Interviewer: The starting design is a 69-residue helical minibinder against a fasciclin domain-containing protein from Sphingomonadaceae.

The target is: MRKLITALAASALALSACASDENTAGNEVAEQDGSLANAIGADSQFGRAMAAAGLDGILNGPAPYTLIVPSDEAFAAVPDGTLPDAGTEEGKEALGAILSNHILPGTILSDDIKKAANANGGSVSLPTLGEATLEANLDGDSMTLSAGGAAASVTEADSRYDEGVVHRVDAVLL

The binder is: RYLSFEELKKEYGEEFKEMFEEMKEEFKNNPEAFNYFVREMFKYAFENKDEDFAYFATRFIDALWKELL

The predicted pose of the binder on its target:
């Protein structure tokens, strides 16, 4: 697995160097507000958690991500002491692990999920940047995302921000 | 402007296509291995601050996931 990833990375660097020379020549780094960063908002609980975990670079980069974003009310419903304390290195890493389960690589729209779920009897596994996959389940007009023992209902799907997507949910996936 | 996965296959030819098909077979019916692969690709991208690789990886994994179903 690691050899395959390293070989793919070497190939992608060669591919990207040709494609990106037009777009990145003479400008090494610019931190920019991405459309996803604006959609989340720095003052939201999700946005604050992402920054505290050191994951806010995902919100500002050019790569298209699909974010599963719990509402502030969903964060308030988390029992005290359940979310790791980012004030320690261990807590920061644990918080990042939880938040990485809310980040999907690519542009994954609700229609993509529904198509895949219908082909699999009403459910489908979604890839995340974390250690858990998300299970998406269709229940009539509703879509539920679950990881381990936690589940959340999608309250607003398919908010598009450039190539990024936000799906808002009513619970934090712990 | 970022290239689509189909445009990447066109530019880089049959070797890229063969690698993609081999990975489909490796990860078919193995969601744990697929998620491990995803996690390792993004760990590599983030450790190296390689935004171009992260962009490629999101597109590659997006296409691969859609084919595994």
């Amino acid at each position: 697995m690691r050899k395959l990833i390293t070989a793919l990375a070497a190939s992608a660097l060669a591919l990207s160097a040709c494609a990106s020379d037009e777009n990145t020549a003479g400008n090494e780094v610019a931190e920019q507000d991405g459309s996803l960063a604006n959609a989340i908002g720095a003052d939201s609980q999700f946005g604050r958690a992402m920054a505290a975990a050191g994951l806010d670079g995902i919100l500002n980069g050019p790569a298209p991500y699909t974010l599963i974003v719990p509402s502030d009310e969903a964060f308030a419903a988390v029992p005290d002491g359940t979310l790791p304390d980012a004030g320690t290195e261990e807590g920061k890493e644990a918080l990042g692990a939880i938040l990485s389960n809310h980040i999907l690589p690519g542009t994954i729209l609700s229609d993509d999920i529904k198509k895949a779920a219908n082909a699999n009897g009403g459910s489908v596994s979604l890839p995340t940047l974390g250690e858990a996959t998300l299970e998406a389940n269709l229940d009539g007009d509703s879509m539920t995302l679950s990881a381990g023992g936690a589940a959340a209902s999608v309250t607003e799907a398919d908010s598009r921000y450039d190539e990024g997507v936000v799906h808002r949910v009513d619970a934090v996936l712990l | 402007r970022y290239l689509s996965f189909e445009e990447l296959k066109k530019e880089y030819g049959e070797e890229f296509k063969e690698m993609f098909e081999e990975m489909k077979e490796e990860f078919k019916n193995n969601p744990e291995a697929f998620n491990y692969f995803v996690r390792e690709m993004f760990k590599y991208a983030f450790e190296n601050k390689d935004e171009d690789f992260a962009y490629f990886a999101t597109r590659f994994i997006d296409a691969l996931w859609k084919e595994l179903l």

How does it sit?

Designer: Every structure and outcome here is a prediction; none comes from measurement. Helices 3 and 4 make most of the contacts. Binder Phe37, Met41, Phe53 and Phe56 lie against the target's N-terminal helix. Binder Phe42 and Trp65 cover hydrophobic patches around target Pro105 and Pro127, respectively.

Interviewer: Does M23Y/E51S/T58Y make it bind more tightly or more loosely?

Designer: Far more loosely, by prediction, so the start remains the parent sequence. Binder Met23 touches target Leu4 and Leu8, binder Glu51 meets target Pro62, and binder Thr58 fits against target Pro64, Tyr65 and Pro105. Tyrosine may be too bulky at 58, but the variant has no reliable pose to confirm that.

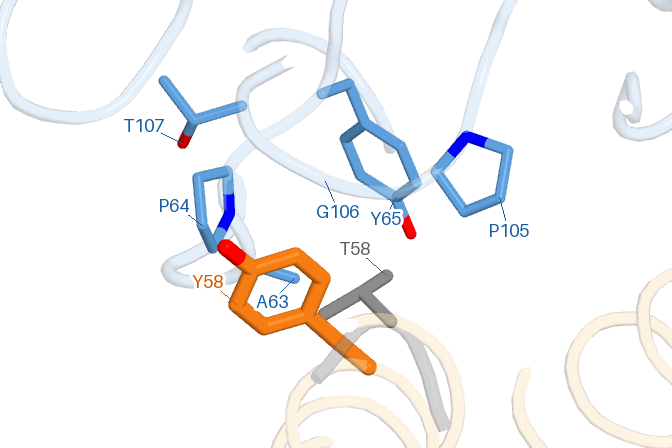
T58Y is shown near target Pro64, Tyr65 and Pro105, with the old side chain gray, the new one orange and target residues blue. These views use one predicted model apiece and draw its polar contacts as dashes; a bond that most other predictions lack is treated as absent in the text.

Interviewer: Does F34I/F53L/F56N improve binding?

Designer: No, predicted binding is worse, and the placement is uncertain. The binder gives up three aromatic rings: Phe34 on target Pro127, and Phe53 and Phe56 around target Ala12. Polar asparagine probably suits that greasy helix face poorly, though its effect isn't isolated.

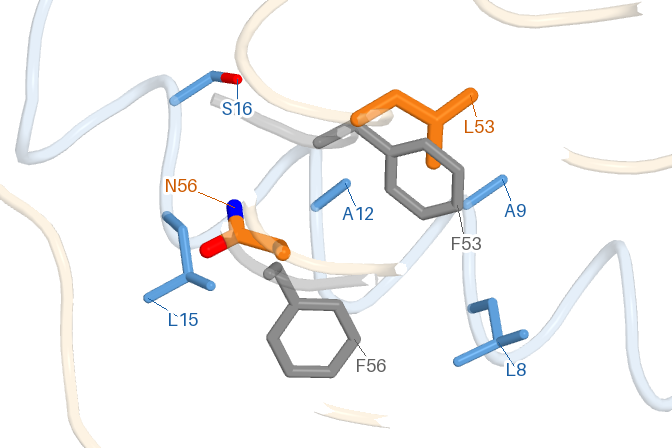
F53L/F56N is shown beside target Leu8, Ala9, Ala12 and Leu15.

Interviewer: Is D52E/Y55E/T58A harmful or helpful?

Designer: Helpful, according to the prediction, and it becomes the parent sequence. Binder Glu52 lets go of target Ser16, Glu55 retains target Pro62 and Ala63, and Ala58 retains only target Pro64. Meanwhile, binder Tyr2 moves onto target Ala12 and Leu13, and binder Leu3 gains a backbone hydrogen bond. Smaller side chains at 55 and 58 may let the binder settle better.

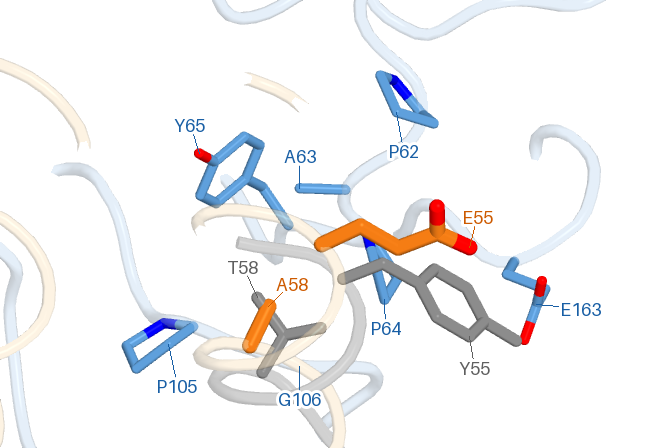
Y55E/T58A is shown near target Pro62, Ala63 and Pro64.

Interviewer: Is binding tighter or looser with F42L/Y44V/E55V/F56V?

Designer: It is predicted to be much looser, with no dependable pose. In the parent sequence, Phe42 meets target Tyr65, Pro105 and Leu129, Tyr44 and Phe56 line the target's first helix, and Glu55 touches target Pro62 and Ala63. Shrinking three aromatics together plausibly leaves gaps.

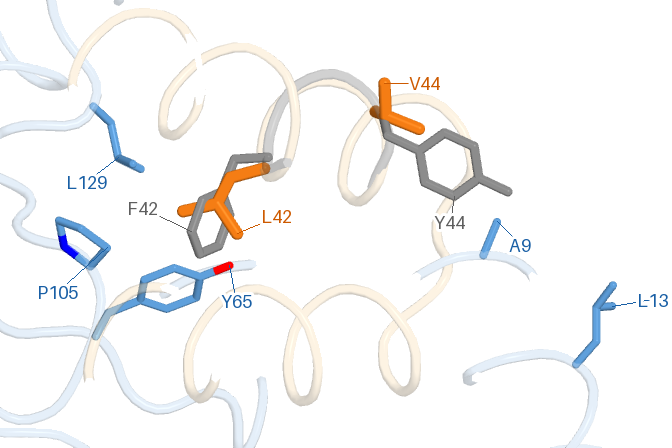
F42L/Y44V is shown with target Ala9, Tyr65, Pro105 and Leu129.

Interviewer: Does R1Q/M23L/I61Y strengthen binding?

Designer: No, modelled binding weakens. Binder Gln1 keeps a backbone hydrogen bond to target Ser16, and Tyr61 reaches target Pro127 as well as Pro105. But binder Leu23 loses target Leu4, and the recent gains at binder Tyr2 and Leu3 disappear, which may outweigh the added packing.

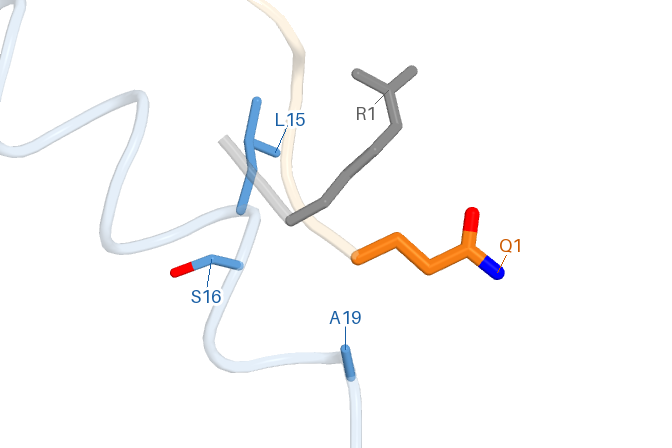
R1Q is shown near target Leu15, Ser16 and Ala19.

Interviewer: Does E26R/F27E/R39N help or harm?

Designer: It is predicted to harm. Binder Arg26 picks up target Met1 as Glu27 loses it. Binder Asn39 trades packing against target Glu131 for hydrogen bonds to the backbone of target Leu129 and Gly130. Binder Tyr2 and Leu3 again lose their hold, and the new bonds seemingly don't compensate.

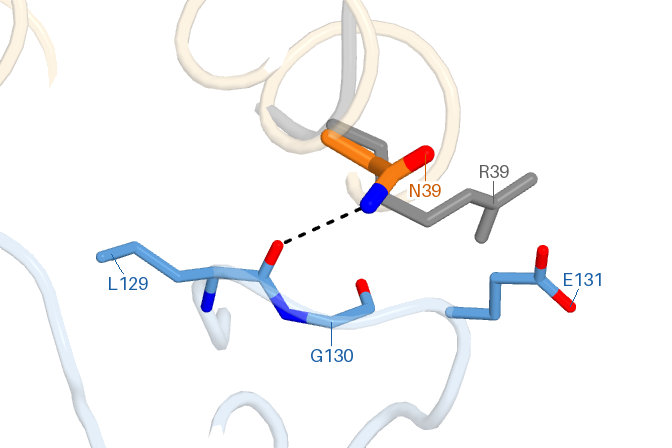
R39N is shown beside target Leu129, Gly130 and Glu131.

Interviewer: Does Y2L/Y44L/A54W tighten or loosen the grip?

Designer: The expected grip is far looser, and no convincing pose emerges. Both binder tyrosines rest on the target's first helix, while binder Ala54 only grazes target Ala63 and Tyr65. Leucines may cover less of the helix, and tryptophan may not fit at 54.

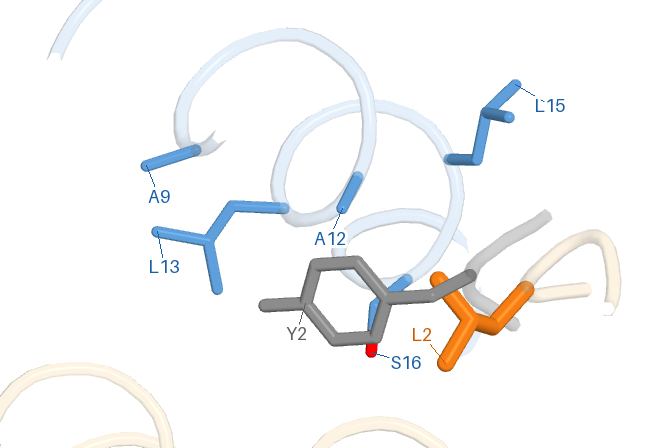
Y2L is shown near target Ala12, Leu13 and Ser16.

Interviewer: Does R1Q/K66R improve binding?

Designer: Yes, predicted binding improves, and both mutations carry forward. Binder Gln1 keeps target Ser16, touches target Thr24 and hydrogen-bonds to target Asn27. Binder Arg66, like the lysine, bonds to the backbone of target Thr107 and forms a salt bridge with target Asp112. R1Q also appears in an earlier losing step, so I can't credit it alone.

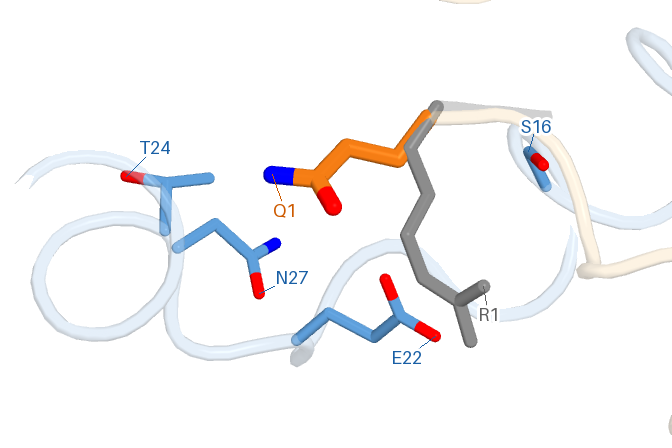
R1Q is shown with target Ser16, Thr24 and Asn27.

Interviewer: Is F27Y/F34R harmful or helpful?

Designer: Very harmful, the prediction suggests. Binder Tyr27 loses target Met1, and Arg34 exchanges packing on target Pro127 for a hydrogen bond to the backbone of target Ser125. The binder shifts, shedding contacts at its N-terminus. A charged, flexible side chain is probably a poor substitute for a ring against proline.

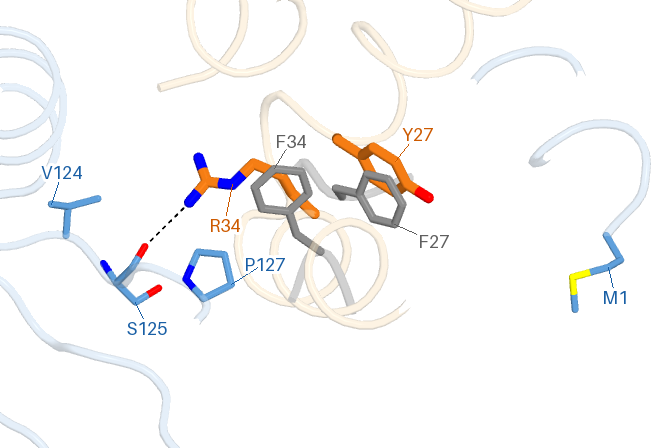
F27Y/F34R is shown near target Met1, Ser125 and Pro127.

Interviewer: Does N35V/R59F/I61T bind more tightly or more loosely than the parent sequence?

Designer: More loosely, as modelled, in a shifted pose. Binder Val35 rests on target Pro127, giving up asparagine's hydrogen bonds to that loop's backbone, and Thr61 keeps target Pro105. Binder Phe59 spreads across target Pro62 to Pro64 but forfeits the salt bridge to target Glu163. The lost polar contacts may matter in this setting.

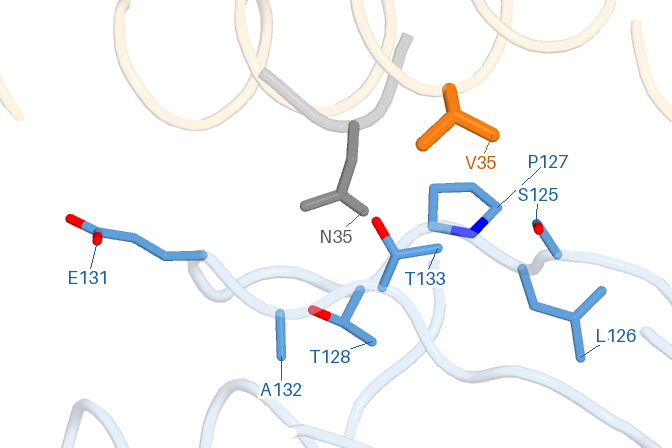
N35V is shown beside target Pro127, Thr128 and Thr133.

Interviewer: Is binding any better with N35F/A58H/W65Y?

Designer: No, it is computed to be far worse, without a trustworthy pose. The mutations remove binder Asn35's hydrogen-bonding amide, enlarge position 58 beside target Pro64, and shrink the ring that covers target Ile108, Ala116, Leu126 and Pro127. Any of these could contribute.

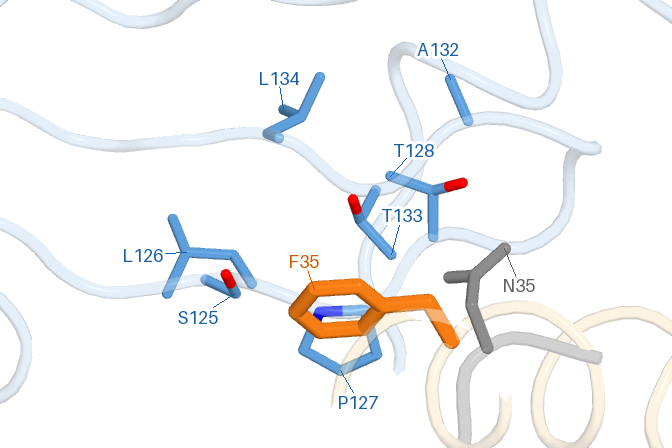
N35F is laid onto the earlier design's pose near target Pro127, Thr128 and Thr133.

Interviewer: Does Y2N/E26L/Y36K/R39Q help or harm?

Designer: It is predicted to help, and becomes the parent sequence. Binder Gln39 replaces a salt bridge to target Glu131 with hydrogen bonds to the backbone of target Gly130 and Ala132. Binder Asn2 and Leu26 make no lasting contact, and Lys36 only brushes target Met1. The pose shifts, bringing binder Asn35 and Val38 onto target Pro127. A better fit to this loop may outweigh losses along the target's helix.

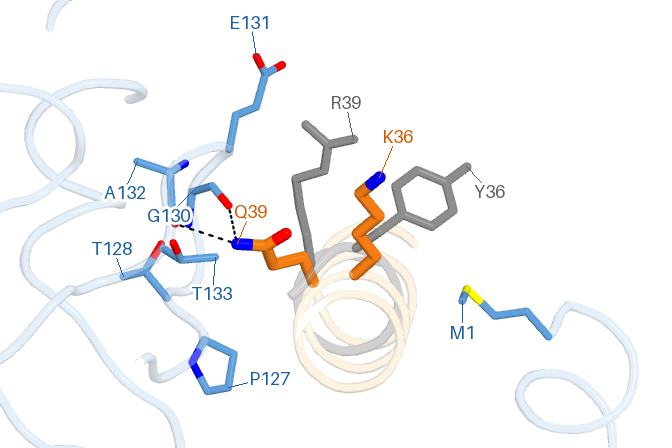
Y36K/R39Q is shown with target Met1, Gly130, Glu131 and Ala132.

Interviewer: Is binding tighter or looser with L3Y/N35V/I61T?

Designer: Tighter, by prediction, so all three carry forward. Binder Val35 loses a hydrogen bond to target Ser125 but nestles against it and target Leu126, Pro127 and Thr133. Binder Thr61 keeps target Pro105, position 3 still has no stable contact, and binder Arg59 loses its salt bridge. N35V and I61T fare poorly in the earlier step with R59F, so the accompanying mutations or the changed parent sequence presumably matter.

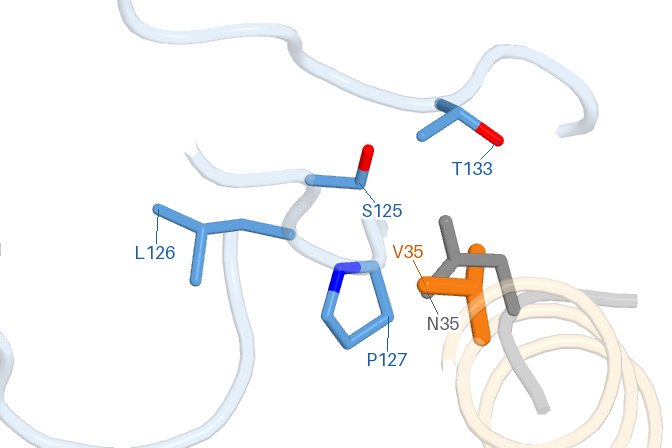
N35V is shown against target Ser125, Leu126, Pro127 and Thr133.

Interviewer: Does N2Y/R59F/L64V improve binding?

Designer: No, expected binding declines. Binder positions 2 and 64 hold no steady contact before or after. Binder Phe59 covers target Pro62 to Pro64, which arginine only skims, but the pose moves and binder Gln39 swaps its backbone partner from target Ala132 to Thr128. Both steps containing R59F shift the pose and lose, hinting that this ring disturbs the fit elsewhere.

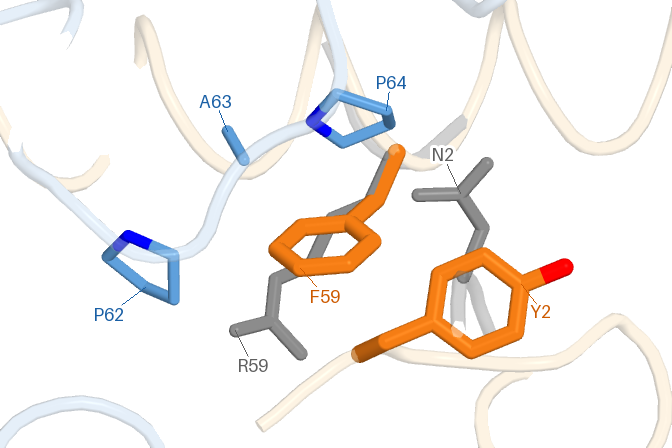
N2Y/R59F is shown with target Pro62, Ala63 and Pro64, the old binder laid onto the new pose.

Interviewer: Is E11D/F34M/W65Y harmful or helpful?

Designer: Strongly harmful, as computed. Binder position 11 stays marginal, while Met34 loses target Pro127. The binder's new Tyr65 keeps target Ile108 and Pro127, but loses target Gly106, Leu126 and the hydrogen bond to Pro105's backbone. Tryptophan's broad ring and NH donor seem hard to replace.

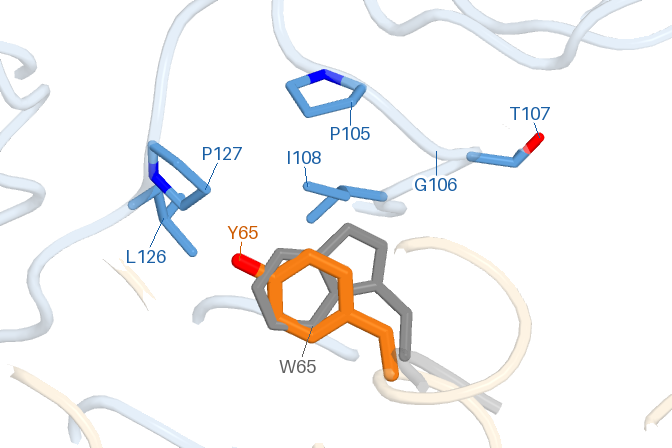
W65Y is shown near target Pro105, Ile108, Leu126 and Pro127.

Interviewer: Does F37W/Q39N/F46L tighten or loosen binding?

Designer: It loosens predicted binding greatly. Binder Trp37 loses target Met1. Binder Asn39, one carbon shorter than glutamine, retains only the bond to target Gly130. Binder Leu46 loses target Leu129 and scarcely reaches target Ile58. Insufficient reach at 39 and 46 is a plausible cause.

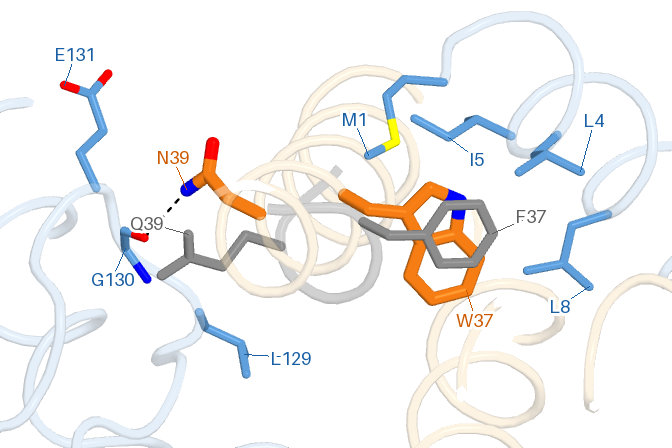
F37W/Q39N is shown with target Met1, Ile5, Leu8 and Gly130.

Interviewer: Which design is best overall?

Designer: The one carrying R1Q/Y2N/L3Y/E26L/N35V/Y36K/R39Q/D52E/Y55E/T58A/I61T/K66R. It is predicted to bind far better than the start, with a confidently modelled interface.

Its sequence is: QNYSFEELKKEYGEEFKEMFEEMKELFKNNPEAFVKFVQEMFKYAFENKDEEFAEFAARFTDALWRELL

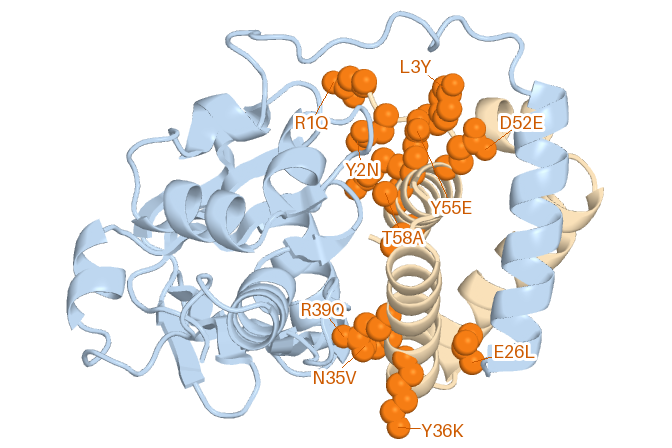
The final complex shows the target in pale blue and the binder in pale orange, with side chains that differ from the start as orange spheres.

Interviewer: What does this target want from a binder?

Designer: The mutations come in groups, so individual preferences are inferences. The predictions favor keeping the binder's aromatics: Phe37, Tyr44, Phe53 and Phe56 along the target's first helix, Phe42 and Phe46 around target Leu129, and Phe34 and Trp65 around target Pro127.

They also favor binder Gln39 for reaching the target's loop backbone, with compact Val35 beside it once that glutamine is present. Small residues suit binder positions 58 and 61, and a positive charge at 66 pairs with target Asp112. They disfavor shrinking those aromatics, shortening position 39 to asparagine, and placing bulky rings at 54, 58, 59 or 61, even where a ring adds local contacts.